Engineer: The target is a Clostridium C40 family peptidase: MTSDNIIAYASGFLGTRYVWGGTSPDPGFDCSGFVQYVYEHFGVHIGRTTYDQIKDGTEVSLDKLKPGDLVFFGTKQDPHHVGMYIGFGAYIHAPHTGDFIKVSPLNRSDYLTARRVM

The starting antibody Fv, numbered sequentially along each chain, is: VH: EVQLVQSGAEVKKPGESLKISCKGSGYNFEDYEIGWVRQMPGEGLEWLGIIDPYSSSAKYSPSFQGQVTISVDKSINTAYLHWSSLKASDTAMYFCARLTELEDSDGGYYPVFDPWGQGTLVTVSS VL: EIQMTQSPSTLSASVGDRVTITCRASQSVYLRLAWYQQKPGKAPKLLIYKASSLHSGVPSRFSASGSGTEFTLTISGLQPDDFATYYCQQVLEAPLAFGQGTKVEIK

Backbone model:
């Protein structure tokens, strides 16, 4: 399955609620639940939490990012957030309680690493 | 100001039903999960379960599964803890608390229970 | 499910003392740990989030550290207001278990 298909599917969830512990579009997603749900649709199985997902697939350097790569934020001891790179220096993610799935610029000072799972 | 206000103390007999309430104000009630915590006399805090007010989906501690029901009426911003048949061992203080994500300087969001309701004392005796 | 164990269960101390409370998890909870203070007849009050970050308004004599399975709460220069029961709670995954509590009593 191509990265264009994965990004198109993920984008269908723009505006979906962030729900702590959420794993589905109803009631909503947390950050790791969102990317897990997207990849599950394409038969790719990744862990439930950022702590598991940061070990999935193969590590990708920032200059080698491709659309579909998982991007992680935090520290090696606490990868507290994950999203999906969509190209153009941007990623799609479920951000936090009180917010919705959205696209954000990939310019955070807490950028940690990336993983390619497809 | 974000507040959780609980219903008043209850004195009940074994076998009676009871529903205690937790009313949220000062925030969008549907955006935050509400947890329930039990504290038996002289004992520690025990997590009972949590509910998402938007979907009404609840999760329970395995120790309490089937013993209580957690529900919401989102039209009045209220969560409930409900027993169909009380036992003397249900005598305890019951707290509700909002699951809140605090933003840290590292850009991360970390869950806590804050604020808490004032507690509802339930006494079950013959 | 993740079990949380606190030690000691009870601690006797004097004003001005440095006290340390330990919390252990049965499996790693990373930094997903909170500490609460509770006085008799009152609701718990949040002290620490993210294992070590002080909540707004908490006095600087409180500090906390740890990650994974082992965490500590320290009160440096114990004050009369600090005689209370302290609870850790893991906030990684449901059931969101508390430790059994540590009562800090006046000596």
């Amino acid at each position: 399955m191509t990265s264009d298909n994965i990004i198109a599917y993920a984008s269908g969830f723009l505006g979906t609620r962030y729900v702590w512990g959420g794993t589905s579009p109803d009631p909503g997603f947390d950050c790791s639940g969102f990317v897990q749900y997207v990849y599950e649709h394409f038969g790719v199985h990744i862990g439930r939490t950022t702590y598991d997902q940061i070990k999935d697939g193969t590590e990708v350097s920032l200059d080698k990012l491709k659309p579909g790569d998982l991007v992680f934020f935090g520290t090696k001891q606490d990868p507290h957030h994950v999203g999906m790179y969509i190209g153009f220096g941007a990623y799609i993610h479920a951000p936090h309680t009180g917010d919705f799935i959205k696209v954000s610029p990939l310019n955070r000072s807490d950028y940690l690493t990336a993983r390619r799972v497809m | 100001e974000v507040q959780l206000v609980q219903s008043g103390a209850e004195v009940k007999k074994p076998g009676e039903s009871l529903k205690i309430s937790c009313k949220g104000s000062g925030y969008n009630f549907e955006d935050y999960e509400i947890g329930w915590v039990r504290q038996m006399p002289g004992e520690g805090l025990e997590w009972l379960g949590i509910i998402d007010p938007y979907s009404s989906s609840a999760k329970y501690s395995p120790s309490f599964q089937g013993q209580v029901t957690i529900s919401v009426d989102k039209s009045i911003n209220t969560a409930y803890l409900h027993w169909s048949s009380l036992k003397a061992s249900d005598t305890a203080m019951y707290f509700c608390a909002r699951l809140t994500e605090l933003e840290d300087s590292d850009g991360g969001y970390y869950p806590v229970f804050d604020p808490w309701g004032q507690g509802t004392l339930v006494t079950v005796s013959s | 499910e993740i079990q949380m164990t606190q030690s000691p269960s009870t601690l006797s101390a004097s004003v001005g003392d440095r006290v340390t409370i330990t919390c252990r998890a049965s499996q790693s909870v990373y930094l997903r740990l909170a500490w609460y203070q509770q006085k008799p007849g009152k609701a718990p009050k949040l002290l620490i989030y993210k294992a070590s970050s002080l909540h707004s308004g908490v006095p600087s004599r409180f500090s906390a550290s740890g990650s994974g399975t082992e965490f500590t709460l320290t009160i440096s220069g114990l004050q009369p207001d600090d005689f209370a029961t302290y609870y850790c709670q893991q906030v990684l995954e449901a059931p969101l278990a508390f430790g059994q509590g540590t009562k800090v009593e006046i000596k």

Analyst: All structures here, and all verdicts on binding, are computed rather than measured.

Engineer: The first step is HC S55R + LC L92A. The serine rests on target Pro27, the leucine on target Tyr51. What happens?

Analyst: The modelled interface deteriorates. HC Arg55 pairs with target Asp26, but the alanine leaves Tyr51, and LC Arg32 loses its salt bridge to target Asp78. Those losses may outweigh the gain.

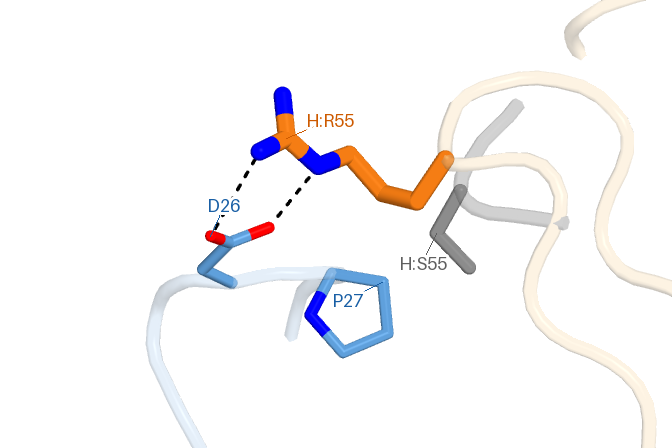
HC S55R beside target Asp26 and Pro27, with the old side chain gray, the new orange and the target blue. The close-ups each come from a single predicted structure, whose polar contacts are dashed; the text follows the consensus of the predictions, so the two can differ.

Engineer: What about HC D106L + HC Y109L, in CDR-H3? The aspartate sits near like-charged target Asp78, and the tyrosine lies against target His96.

Analyst: The modelled interface deteriorates sharply. HC Leu109 keeps the His96 contact, but HC Leu106 only grazes the target, and HC Glu101 stops packing against target Tyr18 and Thr97. Disturbing the loop may cost more than relieving repulsion saves.

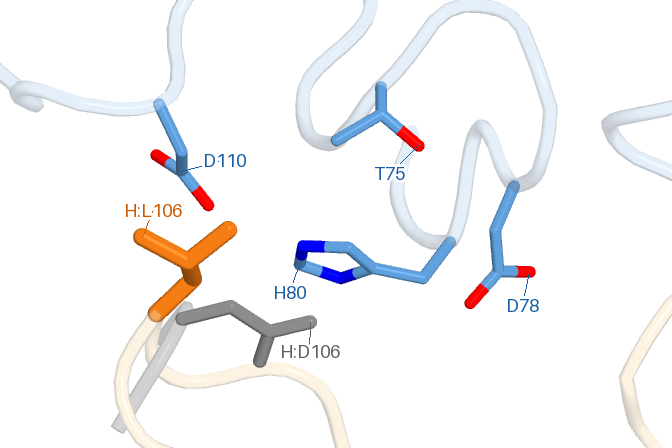
HC D106L with target Thr75, Asp78, His80 and Asp110.

Engineer: Next is HC D31V + LC V91T. The aspartate brushes target Arg17 and Thr97, and LC Val91 brushes target Trp20.

Analyst: The modelled interface improves, making this the baseline. Both new residues remain marginal contacts, and LC Arg32 loses its bridge to target Asp78, so the contacts don't explain the gain.

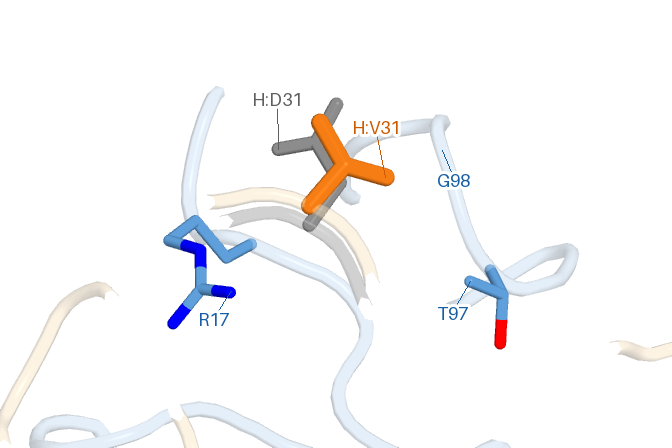
HC D31V with target Arg17, Thr97 and Gly98.

Engineer: And HC S55R + LC Y30K, where the old residues touch target Pro27 and Tyr51 respectively?

Analyst: The modelled interface deteriorates greatly. The lysine still meets Tyr51, and the arginine bridges to target Asp26 but sits near target Arg17. Repulsion there, or the missing aromatic ring, could be responsible.

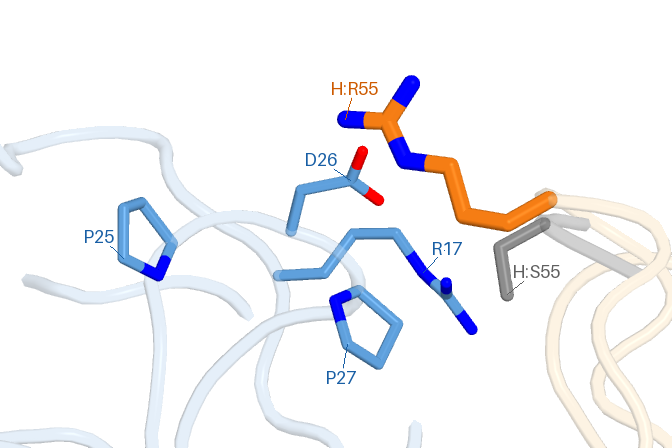
HC S55R with target Arg17, Asp26 and Pro27.

Engineer: HC D52G + HC G108Y replaces a salt-bridge partner of target Arg17 and a glycine skimming target His80. How does it fare?

Analyst: The modelled interface deteriorates severely, and no reliable binding arrangement emerges. Losing the charge pair or crowding the loop are plausible causes.

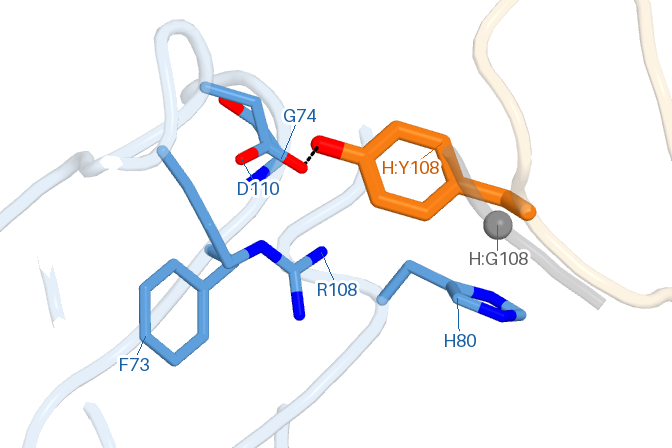
HC G108Y with target Phe73, His80, Arg108 and Asp110.

Engineer: What does HC Y109R do alone, replacing the ring against target His96?

Analyst: The modelled interface deteriorates. Arginine still reaches His96, but HC Glu101 loses its hydrogen bond and packing with target Tyr18. The binder's tyrosine may help position the rest of CDR-H3.

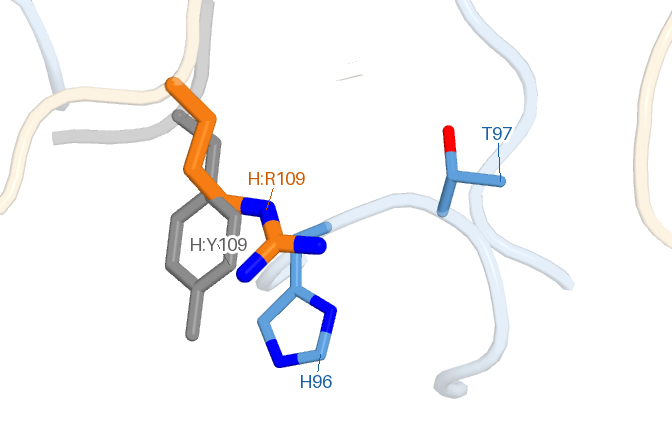
HC Y109R with target His96 and Thr97.

Engineer: Its neighbor hydrogen-bonds to target Asp78. What follows from HC Y110R?

Analyst: A large deterioration of the modelled interface. Arginine forms a salt bridge with Asp78 and leans on target His80, while the backbone of HC Asp106 loses a hydrogen bond it makes to His80 in the baseline. A charge pair apparently cannot substitute for the tyrosine's fit.

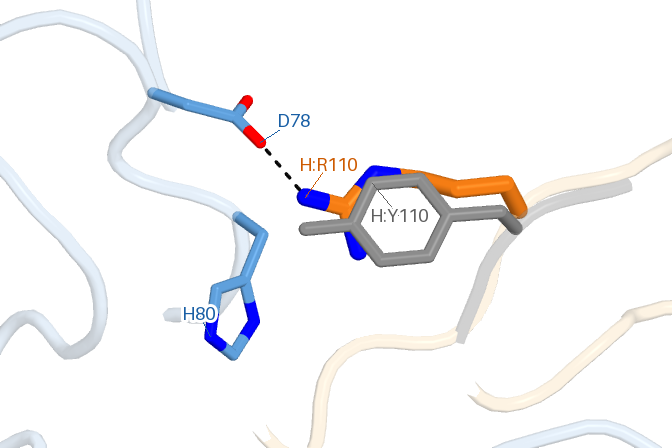
HC Y110R with target Asp78 and His80.

Engineer: In LC Y30I + LC L96F, the tyrosine starts against target Tyr51 and the leucine against target Trp20. What results?

Analyst: The modelled interface deteriorates markedly. Both contacts persist, and isoleucine also reaches target Asp78, but hydrogen bonds from HC Glu101 to target Tyr18 and HC Asp106 to target His80 disappear. The new shapes may shift how the antibody sits.

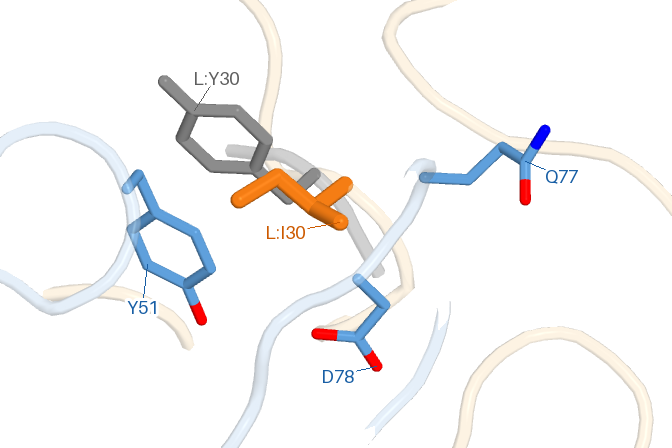
LC Y30I with target Tyr51, Gln77 and Asp78.

Engineer: How about HC S55G, removing the side chain that touches target Pro27?

Analyst: The modelled interface is essentially unchanged, and the baseline stays. Glycine makes no consistent contact, suggesting that the serine contributes little.

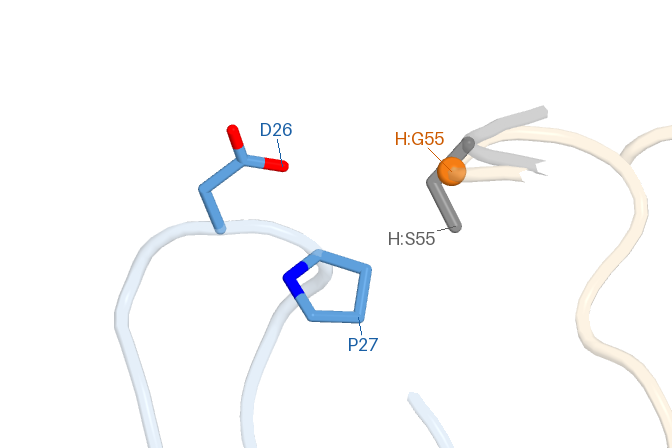
HC S55G with target Asp26 and Pro27.

Engineer: Then comes HC E101S + HC G108S. The glutamate packs against and hydrogen-bonds to target Tyr18 and Thr97, while the glycine grazes target His80.

Analyst: Here the modelled interface deteriorates steeply. HC Ser101 keeps only a hydrogen bond to Thr97. HC Ser108 presses on His80, which loses its bond to HC Asp106. Either disruption could matter.

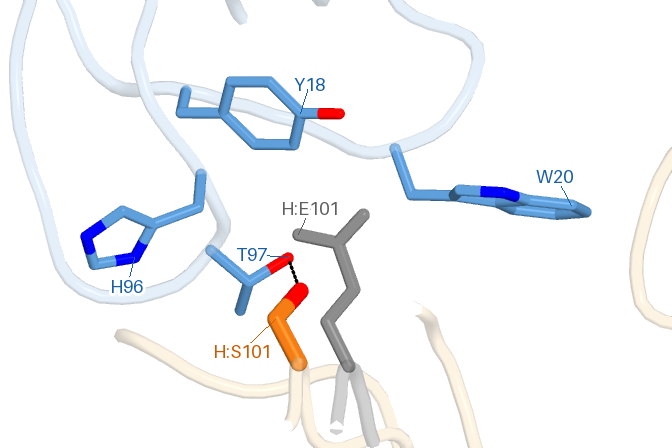
HC E101S with target Tyr18, Trp20, His96 and Thr97.

Engineer: What about LC A94Y, in CDR-L3, where alanine hardly reaches target Trp20?

Analyst: The modelled interface improves, and the change joins the baseline. Tyrosine now lies against Trp20, probably burying aromatic surface that a methyl group leaves exposed.

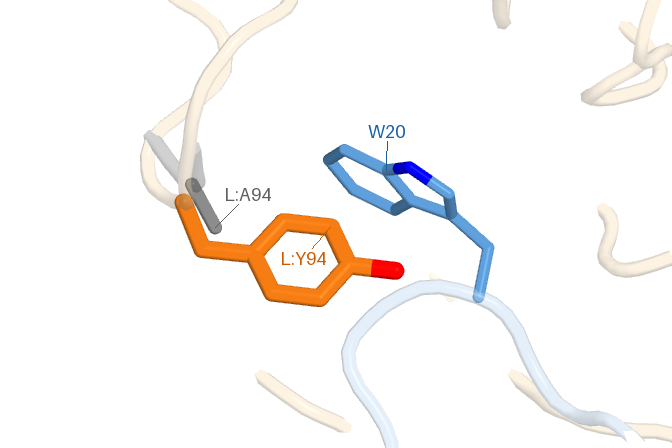
LC A94Y with target Trp20.

Engineer: The next step is HC E101P + HC D106I. The glutamate holds target Tyr18 and Thr97, and the aspartate, near target Asp78, bonds through its backbone to target His80.

Analyst: The modelled interface deteriorates. Proline touches Thr97 and isoleucine touches target Asp110, but both positions lose their hydrogen bonds. Nonpolar contact seems a poor exchange on these polar loops.

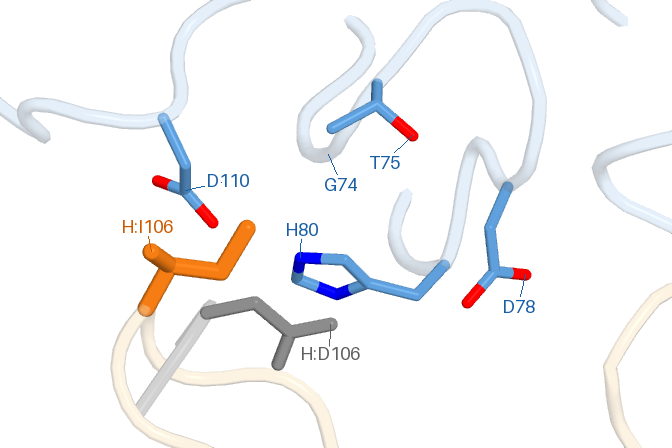
HC D106I with target Asp78, His80 and Asp110.

Engineer: And HC E101D + HC P111A, shortening that same glutamate and replacing a proline against target Trp20?

Analyst: With this pair the modelled interface deteriorates. Alanine still meets Trp20, and aspartate keeps the bonds to target Thr97 but misses target Tyr18. Reach probably matters as well as charge, though losing proline may also loosen the loop.

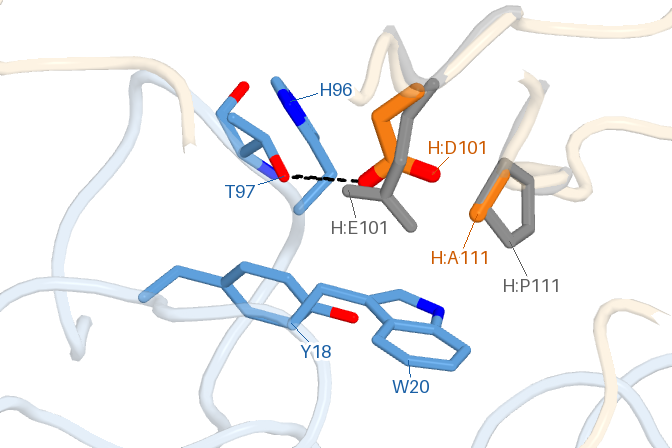
HC E101D + HC P111A with target Tyr18, Trp20 and Thr97.

Engineer: HC S55T + HC D106E enlarges the serine on target Pro27 and the aspartate by target Asp78 and His80. What happens?

Analyst: The modelled interface deteriorates. Threonine retains Pro27, whereas glutamate lacks the backbone bond to His80. Aspartate may suit the local loop shape, although neither change is isolated.

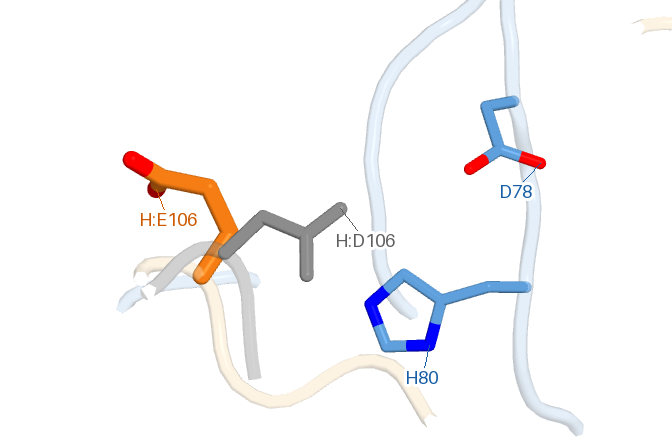
HC D106E with target Asp78 and His80.

Engineer: What of HC E33Q + HC Y54P? The CDR-H1 glutamate skims target Val19 and Trp20, and the CDR-H2 tyrosine rests on target Arg17.

Analyst: The modelled interface improves, and both changes enter the baseline. Glutamine packs against Val19 and hydrogen-bonds to the Trp20 backbone, while proline keeps the Arg17 contact. LC Tyr94 also bonds to the Trp20 backbone, HC Asp52 meets target Pro27, and the HC Glu30 backbone regains a bond to Arg17. An amide can donate a hydrogen bond and is easier to bury than a carboxylate, which may help, but proline could also reseat its loop.

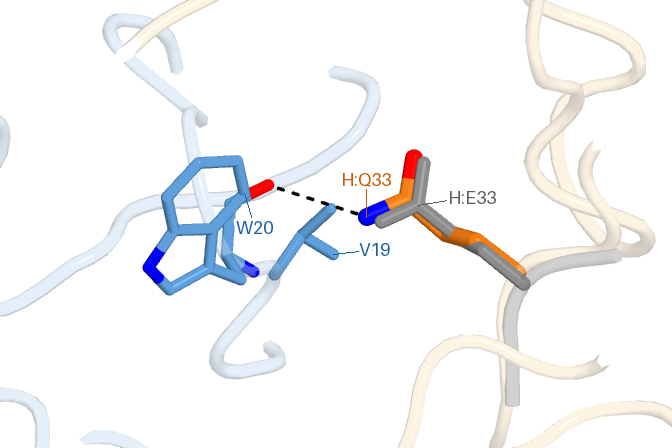
HC E33Q with target Val19 and Trp20.

Engineer: In HC G108R + LC E93D, the old residues only brush target His80 and Trp20 respectively. What is the outcome?

Analyst: The modelled interface deteriorates substantially. The aspartate remains peripheral, while arginine bridges to target Asp110 and contacts target Gly74 and His80. However, HC Asp106 loses its bond to His80, and LC Tyr94 its bond to Trp20. The added bulk may displace the antibody.

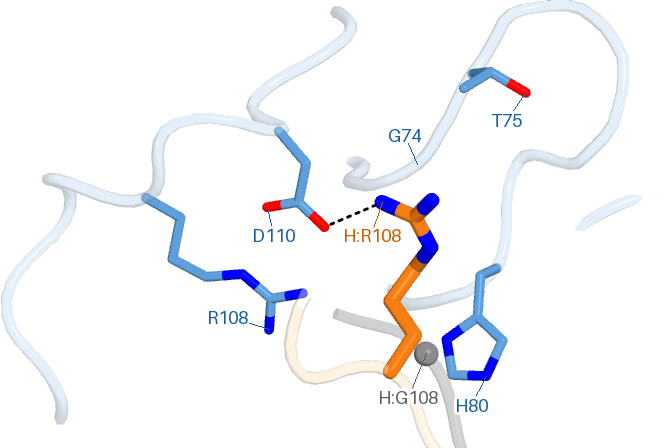
HC G108R with target Gly74, His80 and Asp110.

Engineer: And HC Y109L + HC Y110K, replacing the tyrosines that contact target His96 and Asp78?

Analyst: The modelled interface deteriorates heavily. Leucine keeps His96 and lysine pairs with Asp78, but HC Glu30 and HC Asp106 lose their backbone bonds, and HC Glu101 its packing on target Tyr18. Again, the rings seem to support contacts beyond their own.

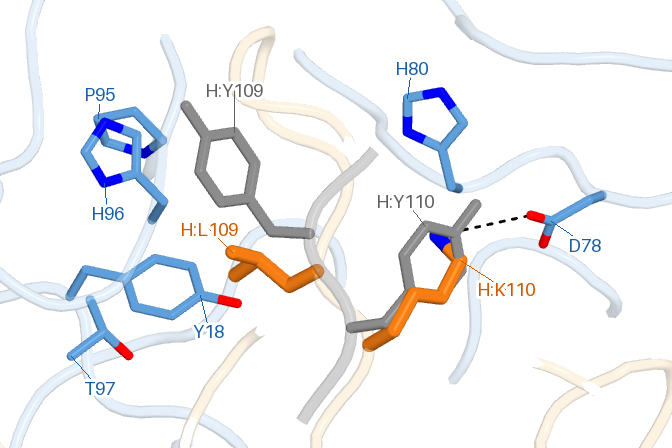
HC Y109L + HC Y110K with target Tyr18, Asp78, His80 and His96.

Engineer: Which design comes out best?

Analyst: The one carrying HC D31V + HC E33Q + HC Y54P + LC V91T + LC A94Y, whose modelled interface improves greatly on the start: VH: EVQLVQSGAEVKKPGESLKISCKGSGYNFEVYQIGWVRQMPGEGLEWLGIIDPPSSSAKYSPSFQGQVTISVDKSINTAYLHWSSLKASDTAMYFCARLTELEDSDGGYYPVFDPWGQGTLVTVSS VL: EIQMTQSPSTLSASVGDRVTITCRASQSVYLRLAWYQQKPGKAPKLLIYKASSLHSGVPSRFSASGSGTEFTLTISGLQPDDFATYYCQQTLEYPLAFGQGTKVEIK

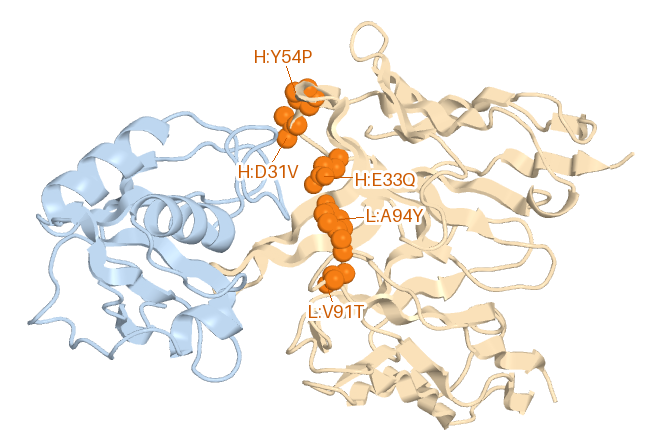
The final complex, with the target pale blue, the binder pale orange and the changed side chains as orange spheres.

Engineer: So what does this target want from a binder?

Analyst: The predictions favor surrounding target Trp20 with nonpolar and aromatic side chains, namely HC Leu99, HC Pro111, LC Leu96 and LC Tyr94, while that tyrosine and HC Gln33 hydrogen-bond to its backbone. Of the retained changes, only LC A94Y shows its benefit alone.

They also favor a long acidic side chain at HC 101 for target Tyr18 and Thr97, HC Asp52 opposite target Arg17, and tyrosines at HC 109 and 110 for target His96 and Asp78. LC Tyr30 and LC Leu92 appear worth keeping against target Tyr51, as do HC Asp106 and the small HC Gly108 by target His80, though that evidence comes from paired changes. HC 55 tolerates glycine.

They disfavor adding arginine or lysine to reach the target's aspartates. Every step that introduces such a salt-bridging residue makes the modelled interface deteriorate, often with existing hydrogen bonds lost.